# Mutating a nanobody against a bacterial DUF5615 protein

The target is a bacterial DUF5615 domain-containing protein, or possibly one domain of it. The site spans a helix with exposed charges, the following turn and a neighbouring strand.

Target sequence: MNFLADENIDRQIVETLRDQGNNVIYIPEINPGINDEKVLEIAKENKAILITSDKDFGELVFRRKLISTGVILIRLHGYSTKRKQIIISDFLSNHSSEIENSFSVITKDNIRIRYRID

Starting nanobody: QVQLQESGGGLVQPGGSLRLSCAASGTSLSLYDLGWYRQAPGKERELVASIYKDGSIKYAESVEGRFTISRDNVKNTLYLQMNSLKPEDTAMYYCRDRSGPSWGQGTQVTVSS

Predicted structure:
């Protein structure tokens, strides 16, 4: 799958996704500090699912359909990097068929997936 | 852009050995974080082994102690030495730039009596 991870995503999480054979565009590896408009342009060009920890950005992108692929919002503040890696690895293993065209929210307590299509 | 071509697959009996090669052209392998991946029929691709630009190495638990990843910068070639092969190692094997989007055609490894 194609993902774009913004600068607020730990590098170790990007490495976990790459270990699973996913293509991950990681913004700090291209040009640190690029604006949100450029981030979205890159996601569109690569048909990539956006991964972000920024709630307002993630919700805006999905609500306004700024990309067609999907959004994964990670809300795991306070967890170690290792624990985040396990949770995200398990999420992708169990939900990979459900994340396209969807808004997925990963919290300490649960996972919520909202499909855009009725 | 590095271009990678896998070779060295084949049919081997359980307990046997194979050495896979991944020849690079266009640029030096030393500039990349590299990995061997495999995909068995009906399964998702999985990491087998990685070698990073800084020389650090990572193995999947299922192959640690049996497989060895190495890089020859003079020949510009990545290797996977596979020993003590098991039927569950049967898969299409791919070498790859870990940050890149592309997959090659792979090389088939079949472990069967």
């Amino acid at each position: 799958m194609n993902f774009l991870a913004d600068e607020n995503i730990d590098r170790q999480i990007v490495e976990t996704l790459r270990d699973q054979g996913n293509n991950v565009i990681y913004i700090p590896e291209i040009n640190p500090g690029i604006n949100d408009e450029k981030v979205l342009e890159i996601a569109k060009e690569n048909k990539a699912i956006l991964i972000t920890s920024d709630k307002d950005f993630g919700e805006l992108v999905f609500r306004r359909k700024l990309i067609s692929t999907g959004v994964i919002l990670i809300r795991l503040h306070g967890y170690s990097t290792k624990r985040k890696q396990i949770i995200i690895s398990d999420f992708l293993s169990n939900h990979s068929s459900e994340i396209e065209n969807s808004f997925s929210v990963i919290t300490k307590d649960n996972i919520r997936i909202r499909y855009r299509i009725d | 852009q590095v271009q990678l071509q896998e070779s060295g697959g084949g049919l081997v009996q359980p307990g046997g050995s194979l050495r896979l090669s991944c020849a690079a052209s266009g640029t030096s392998l030393s500039l990349y974080d590299l990995g061997w991946y495999r995909q068995a029929p009906g399964k998702e691709r999985e990491l087998v082994a990685s070698i990073y630009k800084d020389g650090s190495i990572k193995y999947a638990e299922s192959v640690e102690g049996r497989f060895t990843i190495s890089r020859d910068n003079v020949k510009n070639t990545l290797y996977l030495q596979m020993n003590s092969l098991k039927p569950e190692d049967t898969a299409m094997y791919y070498c790859r730039d870990r940050s890149g989007p592309s997959w090659g055609q792979g090389t088939q490894v079949t472990v069967s009596s």

Numbering is sequential along each chain, not by an antibody scheme. All structures and binding effects described here are computed, and none has been measured.

Initially, the binder's CDR3 residue Arg98 forms salt bridges with the target's Glu15 and Asp19. In CDR2, Tyr52 hydrogen-bonds to Glu15 and Lys58 pairs with Asp19. Framework residues Tyr37, Leu47 and Trp103 lie against the target's Arg18, Asp19 and Gly21. Mutations are always in the binder, and each round is compared with the running best.

## Round 1: Arg98 to Glu, Ser99 to Ile, Pro101 to Thr

The three mutations rank far worse, with no reliable pose. Ser99 and Pro101 only grazed the target, whereas Arg98 paired with its Glu15 and Asp19. Placing a carboxylate beside these acids is the likeliest cause, though it is not tested alone.

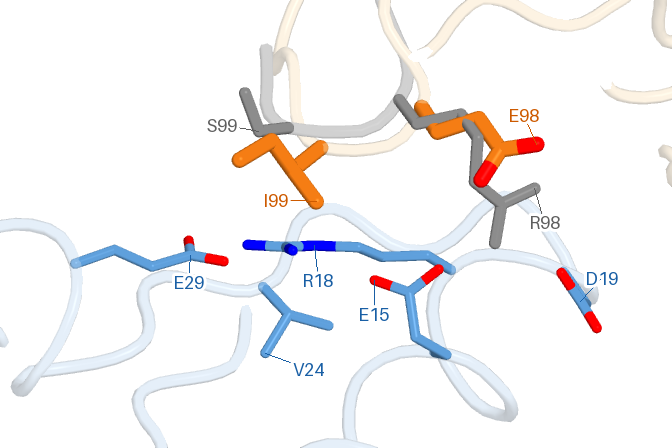
Glu98 and Ile99 overlaid on the earlier pose near target Glu15, Arg18 and Asp19, with old side chains gray, new ones orange and target residues blue. These views use one predicted model apiece and draw its polar contacts as dashes; the discussion ignores those that don't recur across predictions.

## Round 2: Ser28 to Thr, Arg98 to Glu

This pair ranks worse and again yields no trustworthy pose. Ser28, in CDR1, had no stable target contact, so suspicion falls on the charge reversal at 98.

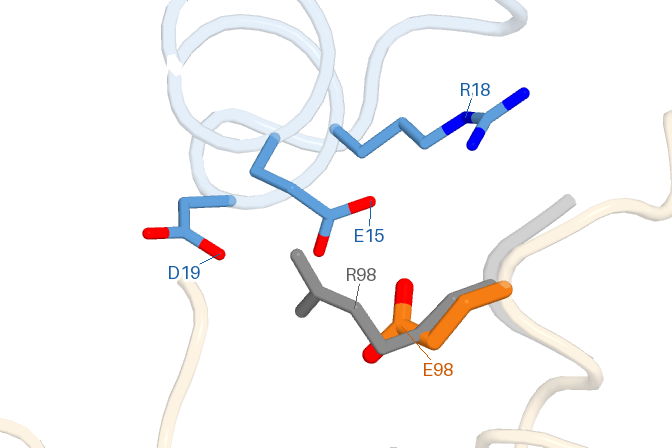
Arg98 to Glu overlaid on the earlier pose, with target Glu15, Arg18 and Asp19.

## Round 3: Pro101 to Ile

With isoleucine at this CDR3 position, the modelled interface improves, and the mutation is kept. Proline only brushed the target's Asn23. Isoleucine packs against Asn23 and Ile25 and makes a backbone hydrogen bond to Asn23, plausibly helped by the amide hydrogen that proline lacks.

The binder's Arg96 also gains hydrogen bonds to Asn23 and the Asn22 backbone, while its Tyr37 loses contact with Asp19.

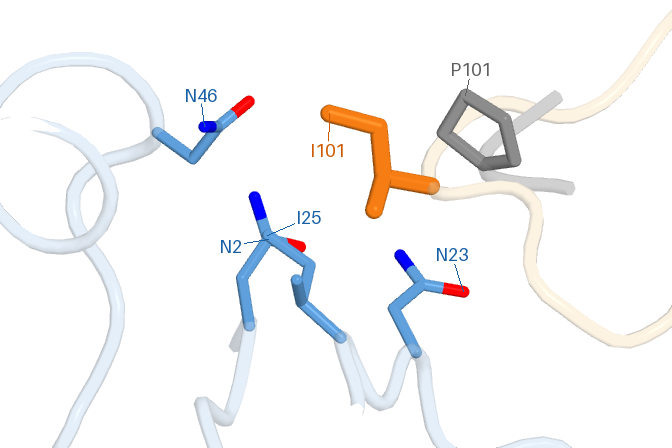
Pro101 to Ile, with target Asn2, Asn23, Ile25 and Asn46.

## Round 4: Leu29 to Ile, Ile101 to Phe

The calculation favors this pair, and both mutations are carried forward. Phe101 keeps the backbone bond and extends its packing to the target's Asn2, Val24 and Asn46. That broader cover may explain the gain, since position 29 makes no lasting contact, but the effects are not separated. The binder's Tyr37 regains Asp19, and its Arg96 releases Asn22.

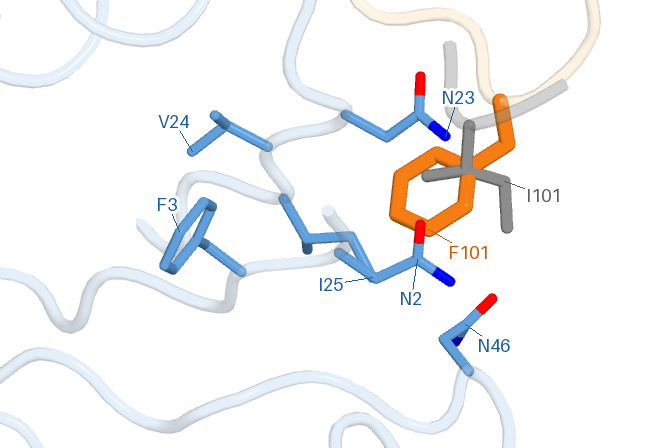
Ile101 to Phe, with target Asn2, Asn23, Val24, Ile25 and Asn46.

## Round 5: Ser99 to Pro

Proline here is predicted to be very harmful. Serine lightly touched the target's Arg18, Val24 and Glu29; proline packs against Arg18, and the binder's Tyr37 leaves Asp19. These modest changes hardly explain the penalty, which may reflect a constrained CDR3 backbone.

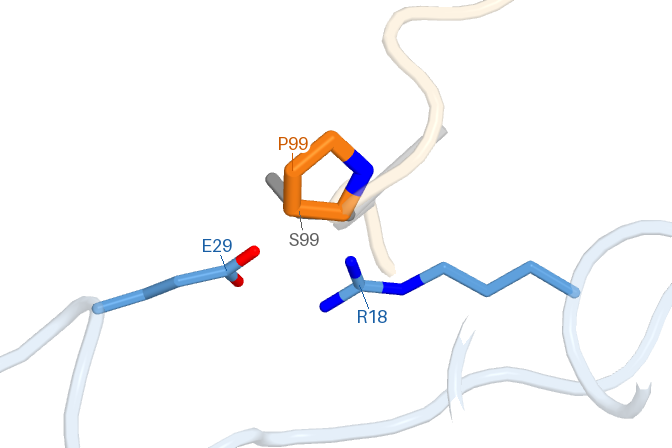
Ser99 to Pro, with target Arg18 and Glu29.

## Round 6: Arg96 to Pro, Gly100 to Leu, Phe101 to Ser

This combination is strongly disfavored and cannot be placed with confidence. It removes the side chain at 96 that bonded to the target's Asn23, a flexible glycine, and the ring covering the target strand. Any of these could matter.

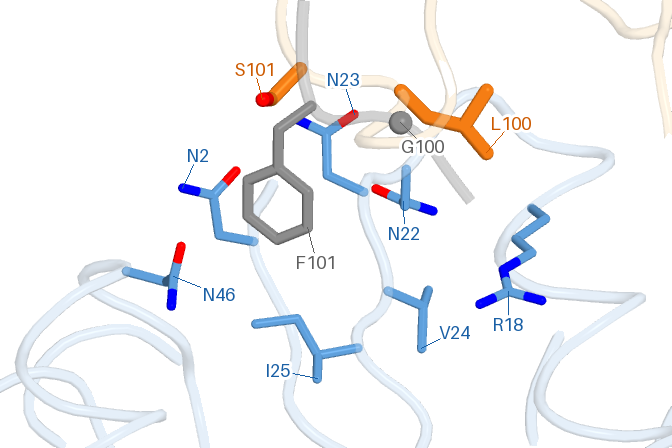
Leu100 and Ser101 overlaid on the earlier pose, with target Asn23, Val24 and Ile25.

## Round 7: Gly100 to Asp

On this substitution the modelled interface deteriorates. Aspartate, like glycine, only skims the target's Asn23, and the binder's Tyr37 loses its packing on Asp19. The contacts explain little; the loop may need glycine's freedom.

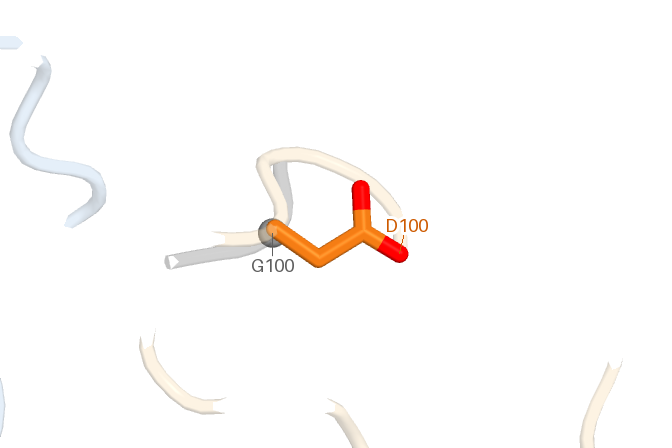
Gly100 to Asp, with no target residue close enough to be drawn.

## Round 8: Arg96 to Phe

Phenylalanine at 96 ranks far worse, leaving the pose uncertain. Its ring cannot reproduce arginine's hydrogen bond to the target's Asn23, suggesting that this position needs a long, polar donor.

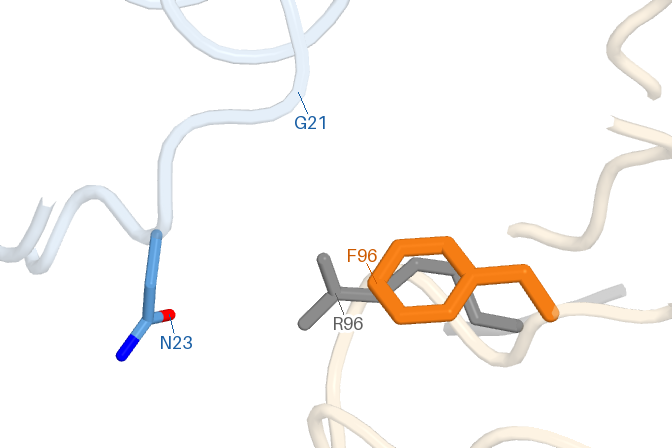
Arg96 to Phe, with target Gly21 and Asn23.

## Round 9: Tyr52 to Met

The calculation disfavors methionine at this CDR2 position. Tyrosine hydrogen-bonded to the target's Glu15, which methionine scarcely reaches. Both the hydroxyl and the aromatic ring are gone, so either loss could be responsible.

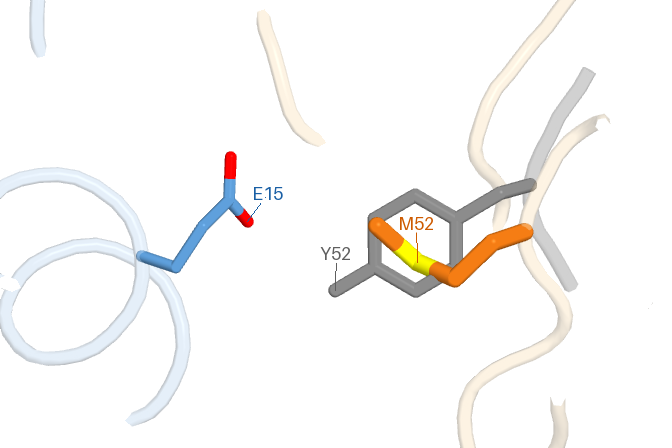
Tyr52 to Met, with target Glu15.

## Round 10: Tyr52 to Phe, Arg96 to Lys, Phe101 to Ile

Together these mutations rank better and become the running best. Lys96 preserves the hydrogen bond to the target's Asn23, and the binder's Trp103 gains another. Ile101 keeps its backbone bond, with packing narrowed to Asn23 and Ile25.

Phe52 gives up the bond to the target's Glu15, and the binder's Asp33 now lies near that like charge. The gain despite this hints that the ring at 52 matters more than the hydroxyl, although no single mutation can be credited.

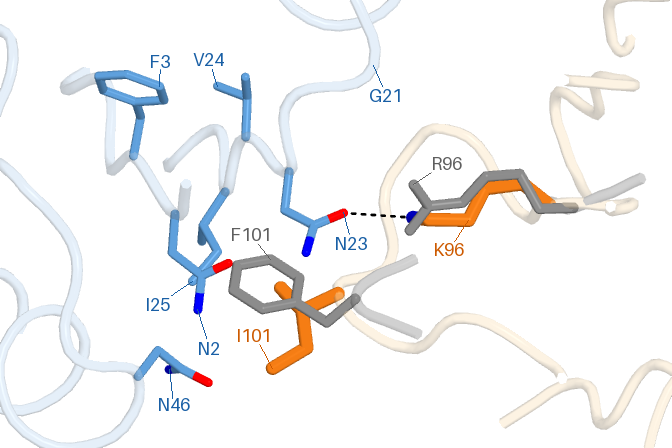
Phe101 to Ile and Arg96 to Lys, with target Gly21, Asn23 and Ile25.

## Round 11: Phe52 to Tyr, Arg98 to Glu, Ile101 to Phe

This set is predicted to be highly harmful, and no dependable pose emerges. Tyr52 and Phe101 both belonged to an earlier running best, which points to Glu98 and its probable repulsion by the target's Glu15 and Asp19.

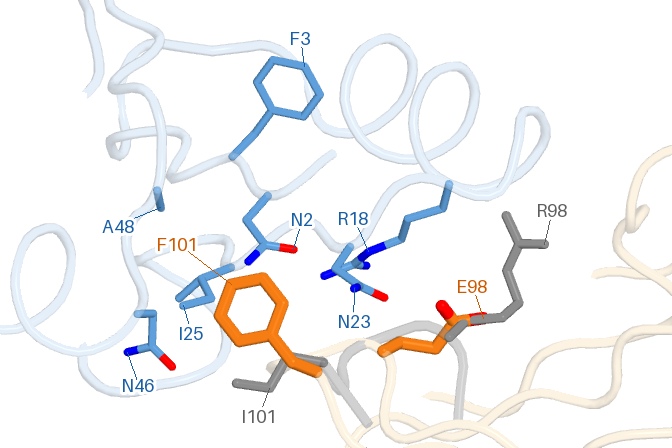
Ile101 to Phe and Arg98 to Glu, with target Arg18, Asn23 and Ile25.

## Round 12: Arg98 to Tyr, Ser99 to Thr

With these two mutations the modelled interface deteriorates sharply. Tyr98 still packs on the target's Arg18 and hydrogen-bonds to Asp19 and the Glu15 backbone, but the salt bridges and the backbone bond to Arg18 disappear. Packing between Thr99 and Arg18 does not appear to compensate.

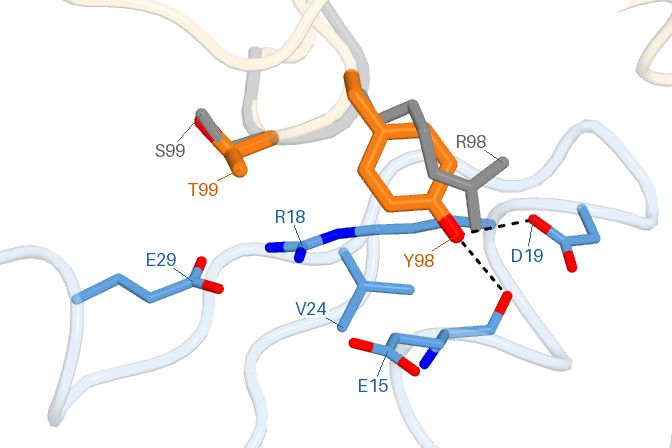
Arg98 to Tyr and Ser99 to Thr, with target Glu15, Arg18, Asp19 and Glu29.

## Round 13: Lys96 to Arg, Arg98 to Tyr, Ile101 to Phe

The variant ranks far worse and has no convincing pose. Arg96 and Phe101 previously engaged the target's Asn23 together, so the missing positive charge at 98 is the more likely cause.

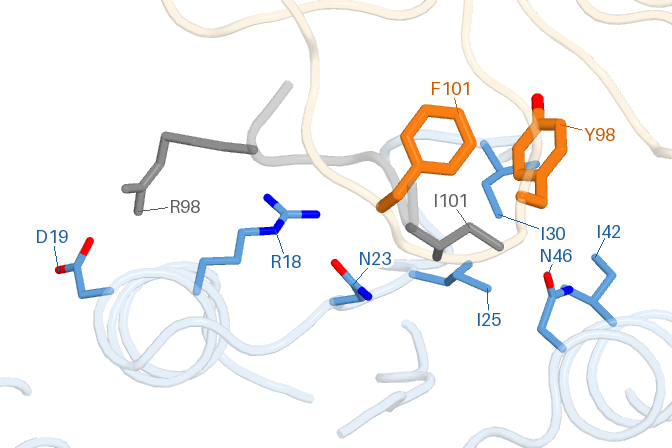
Ile101 to Phe and Arg98 to Tyr, with target Arg18, Asp19, Asn23 and Ile25.

## Round 14: Lys58 to Arg, Ser99 to Tyr, Gly100 to His

The calculation strongly disfavors this trio and settles on no reliable pose. Arginine could in principle keep Lys58's salt bridge to the target's Asp19. Rings replacing the small residues at 99 and 100 may crowd the loop, but the cause is unresolved.

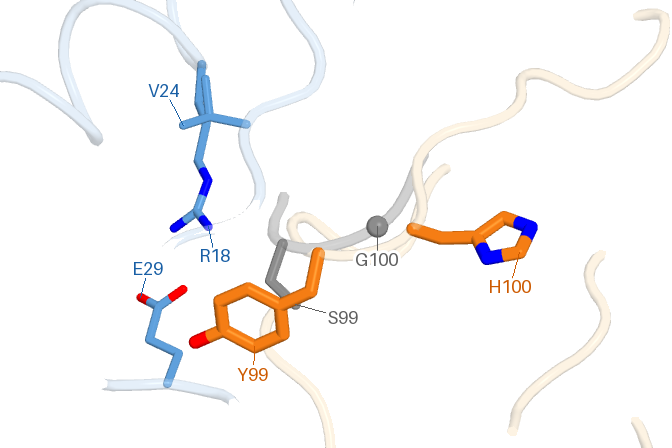
Tyr99 and His100 overlaid on the earlier pose, with target Arg18, Val24 and Glu29.

## Round 15: Arg98 to Tyr

On its own, this mutation ranks far worse. The pose shifts, and tyrosine again offers hydrogen bonds and packing without the salt bridges to the target's Glu15 and Asp19. The penalty arises even though the binder's Asp33 no longer sits close to Glu15. Neutral contacts seem a poor substitute for arginine's charge.

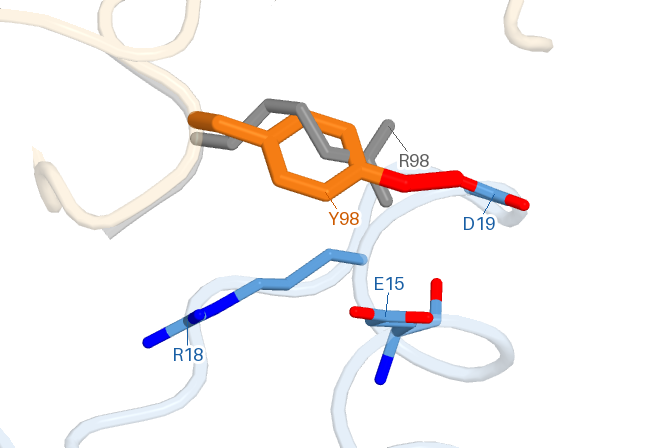
Arg98 to Tyr, with target Glu15, Arg18 and Asp19.

## Round 16: Lys58 to Tyr, Lys96 to Thr, Ser99 to Leu

These mutations are predicted to be very harmful, and the pose becomes unreliable. Tyr58 cannot form a salt bridge with the target's Asp19, Thr96 is probably too short to reach Asn23, and Leu99 adds bulk. Their contributions cannot be separated.

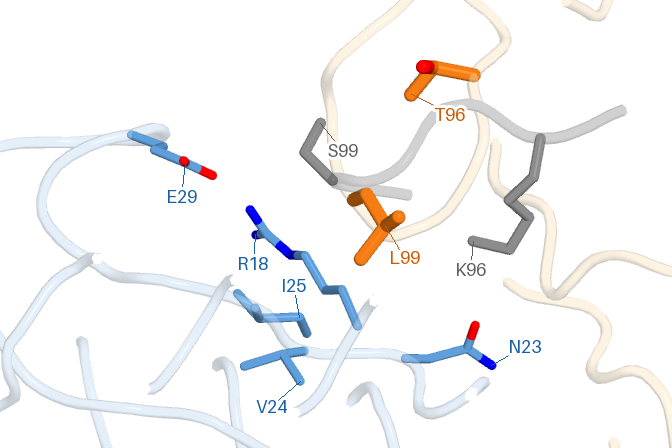
Leu99 and Thr96 overlaid on the earlier pose, with target Arg18, Asn23 and Glu29.

## The best design

The round 10 design is the best overall, ranking far better than the start, with a confidently predicted interface. It carries Leu29 to Ile, Tyr52 to Phe, Arg96 to Lys and Pro101 to Ile.

Final sequence: QVQLQESGGGLVQPGGSLRLSCAASGTSISLYDLGWYRQAPGKERELVASIFKDGSIKYAESVEGRFTISRDNVKNTLYLQMNSLKPEDTAMYYCKDRSGISWGQGTQVTVSS

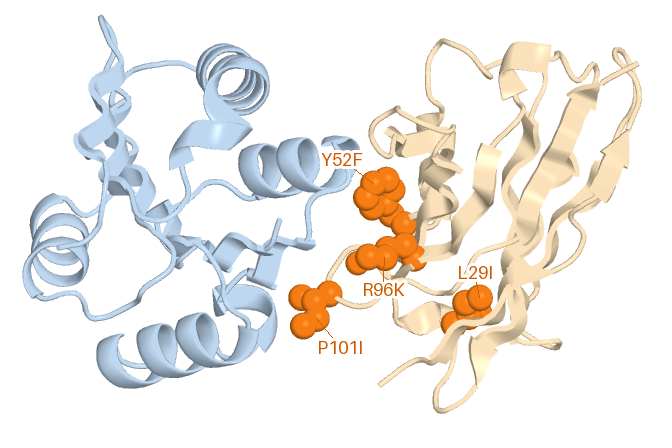
The final complex, with the target pale blue, the binder pale orange and side chains that differ from the start as orange spheres.

## What the target wants

At the target's Glu15 and Asp19, the predictions favor positive charge, above all the binder's Arg98, supported by Lys58. At the target's Asn23 and Ile25, they favor a long donor at binder position 96, lysine or arginine, and a hydrophobic residue with a free backbone amide at 101, isoleucine or phenylalanine. An aromatic ring appears preferable at 52. The binder's Tyr37, Leu47 and Trp103 complete the interface, though they were never varied.

The calculations argue against glutamate or tyrosine at 98, phenylalanine at 96, methionine at 52, proline at 99 or 101, and aspartate at 100. Every variant that replaces Ser99 or Gly100 ranks worse, often alongside other mutations, so these small residues are best retained despite their faint contacts.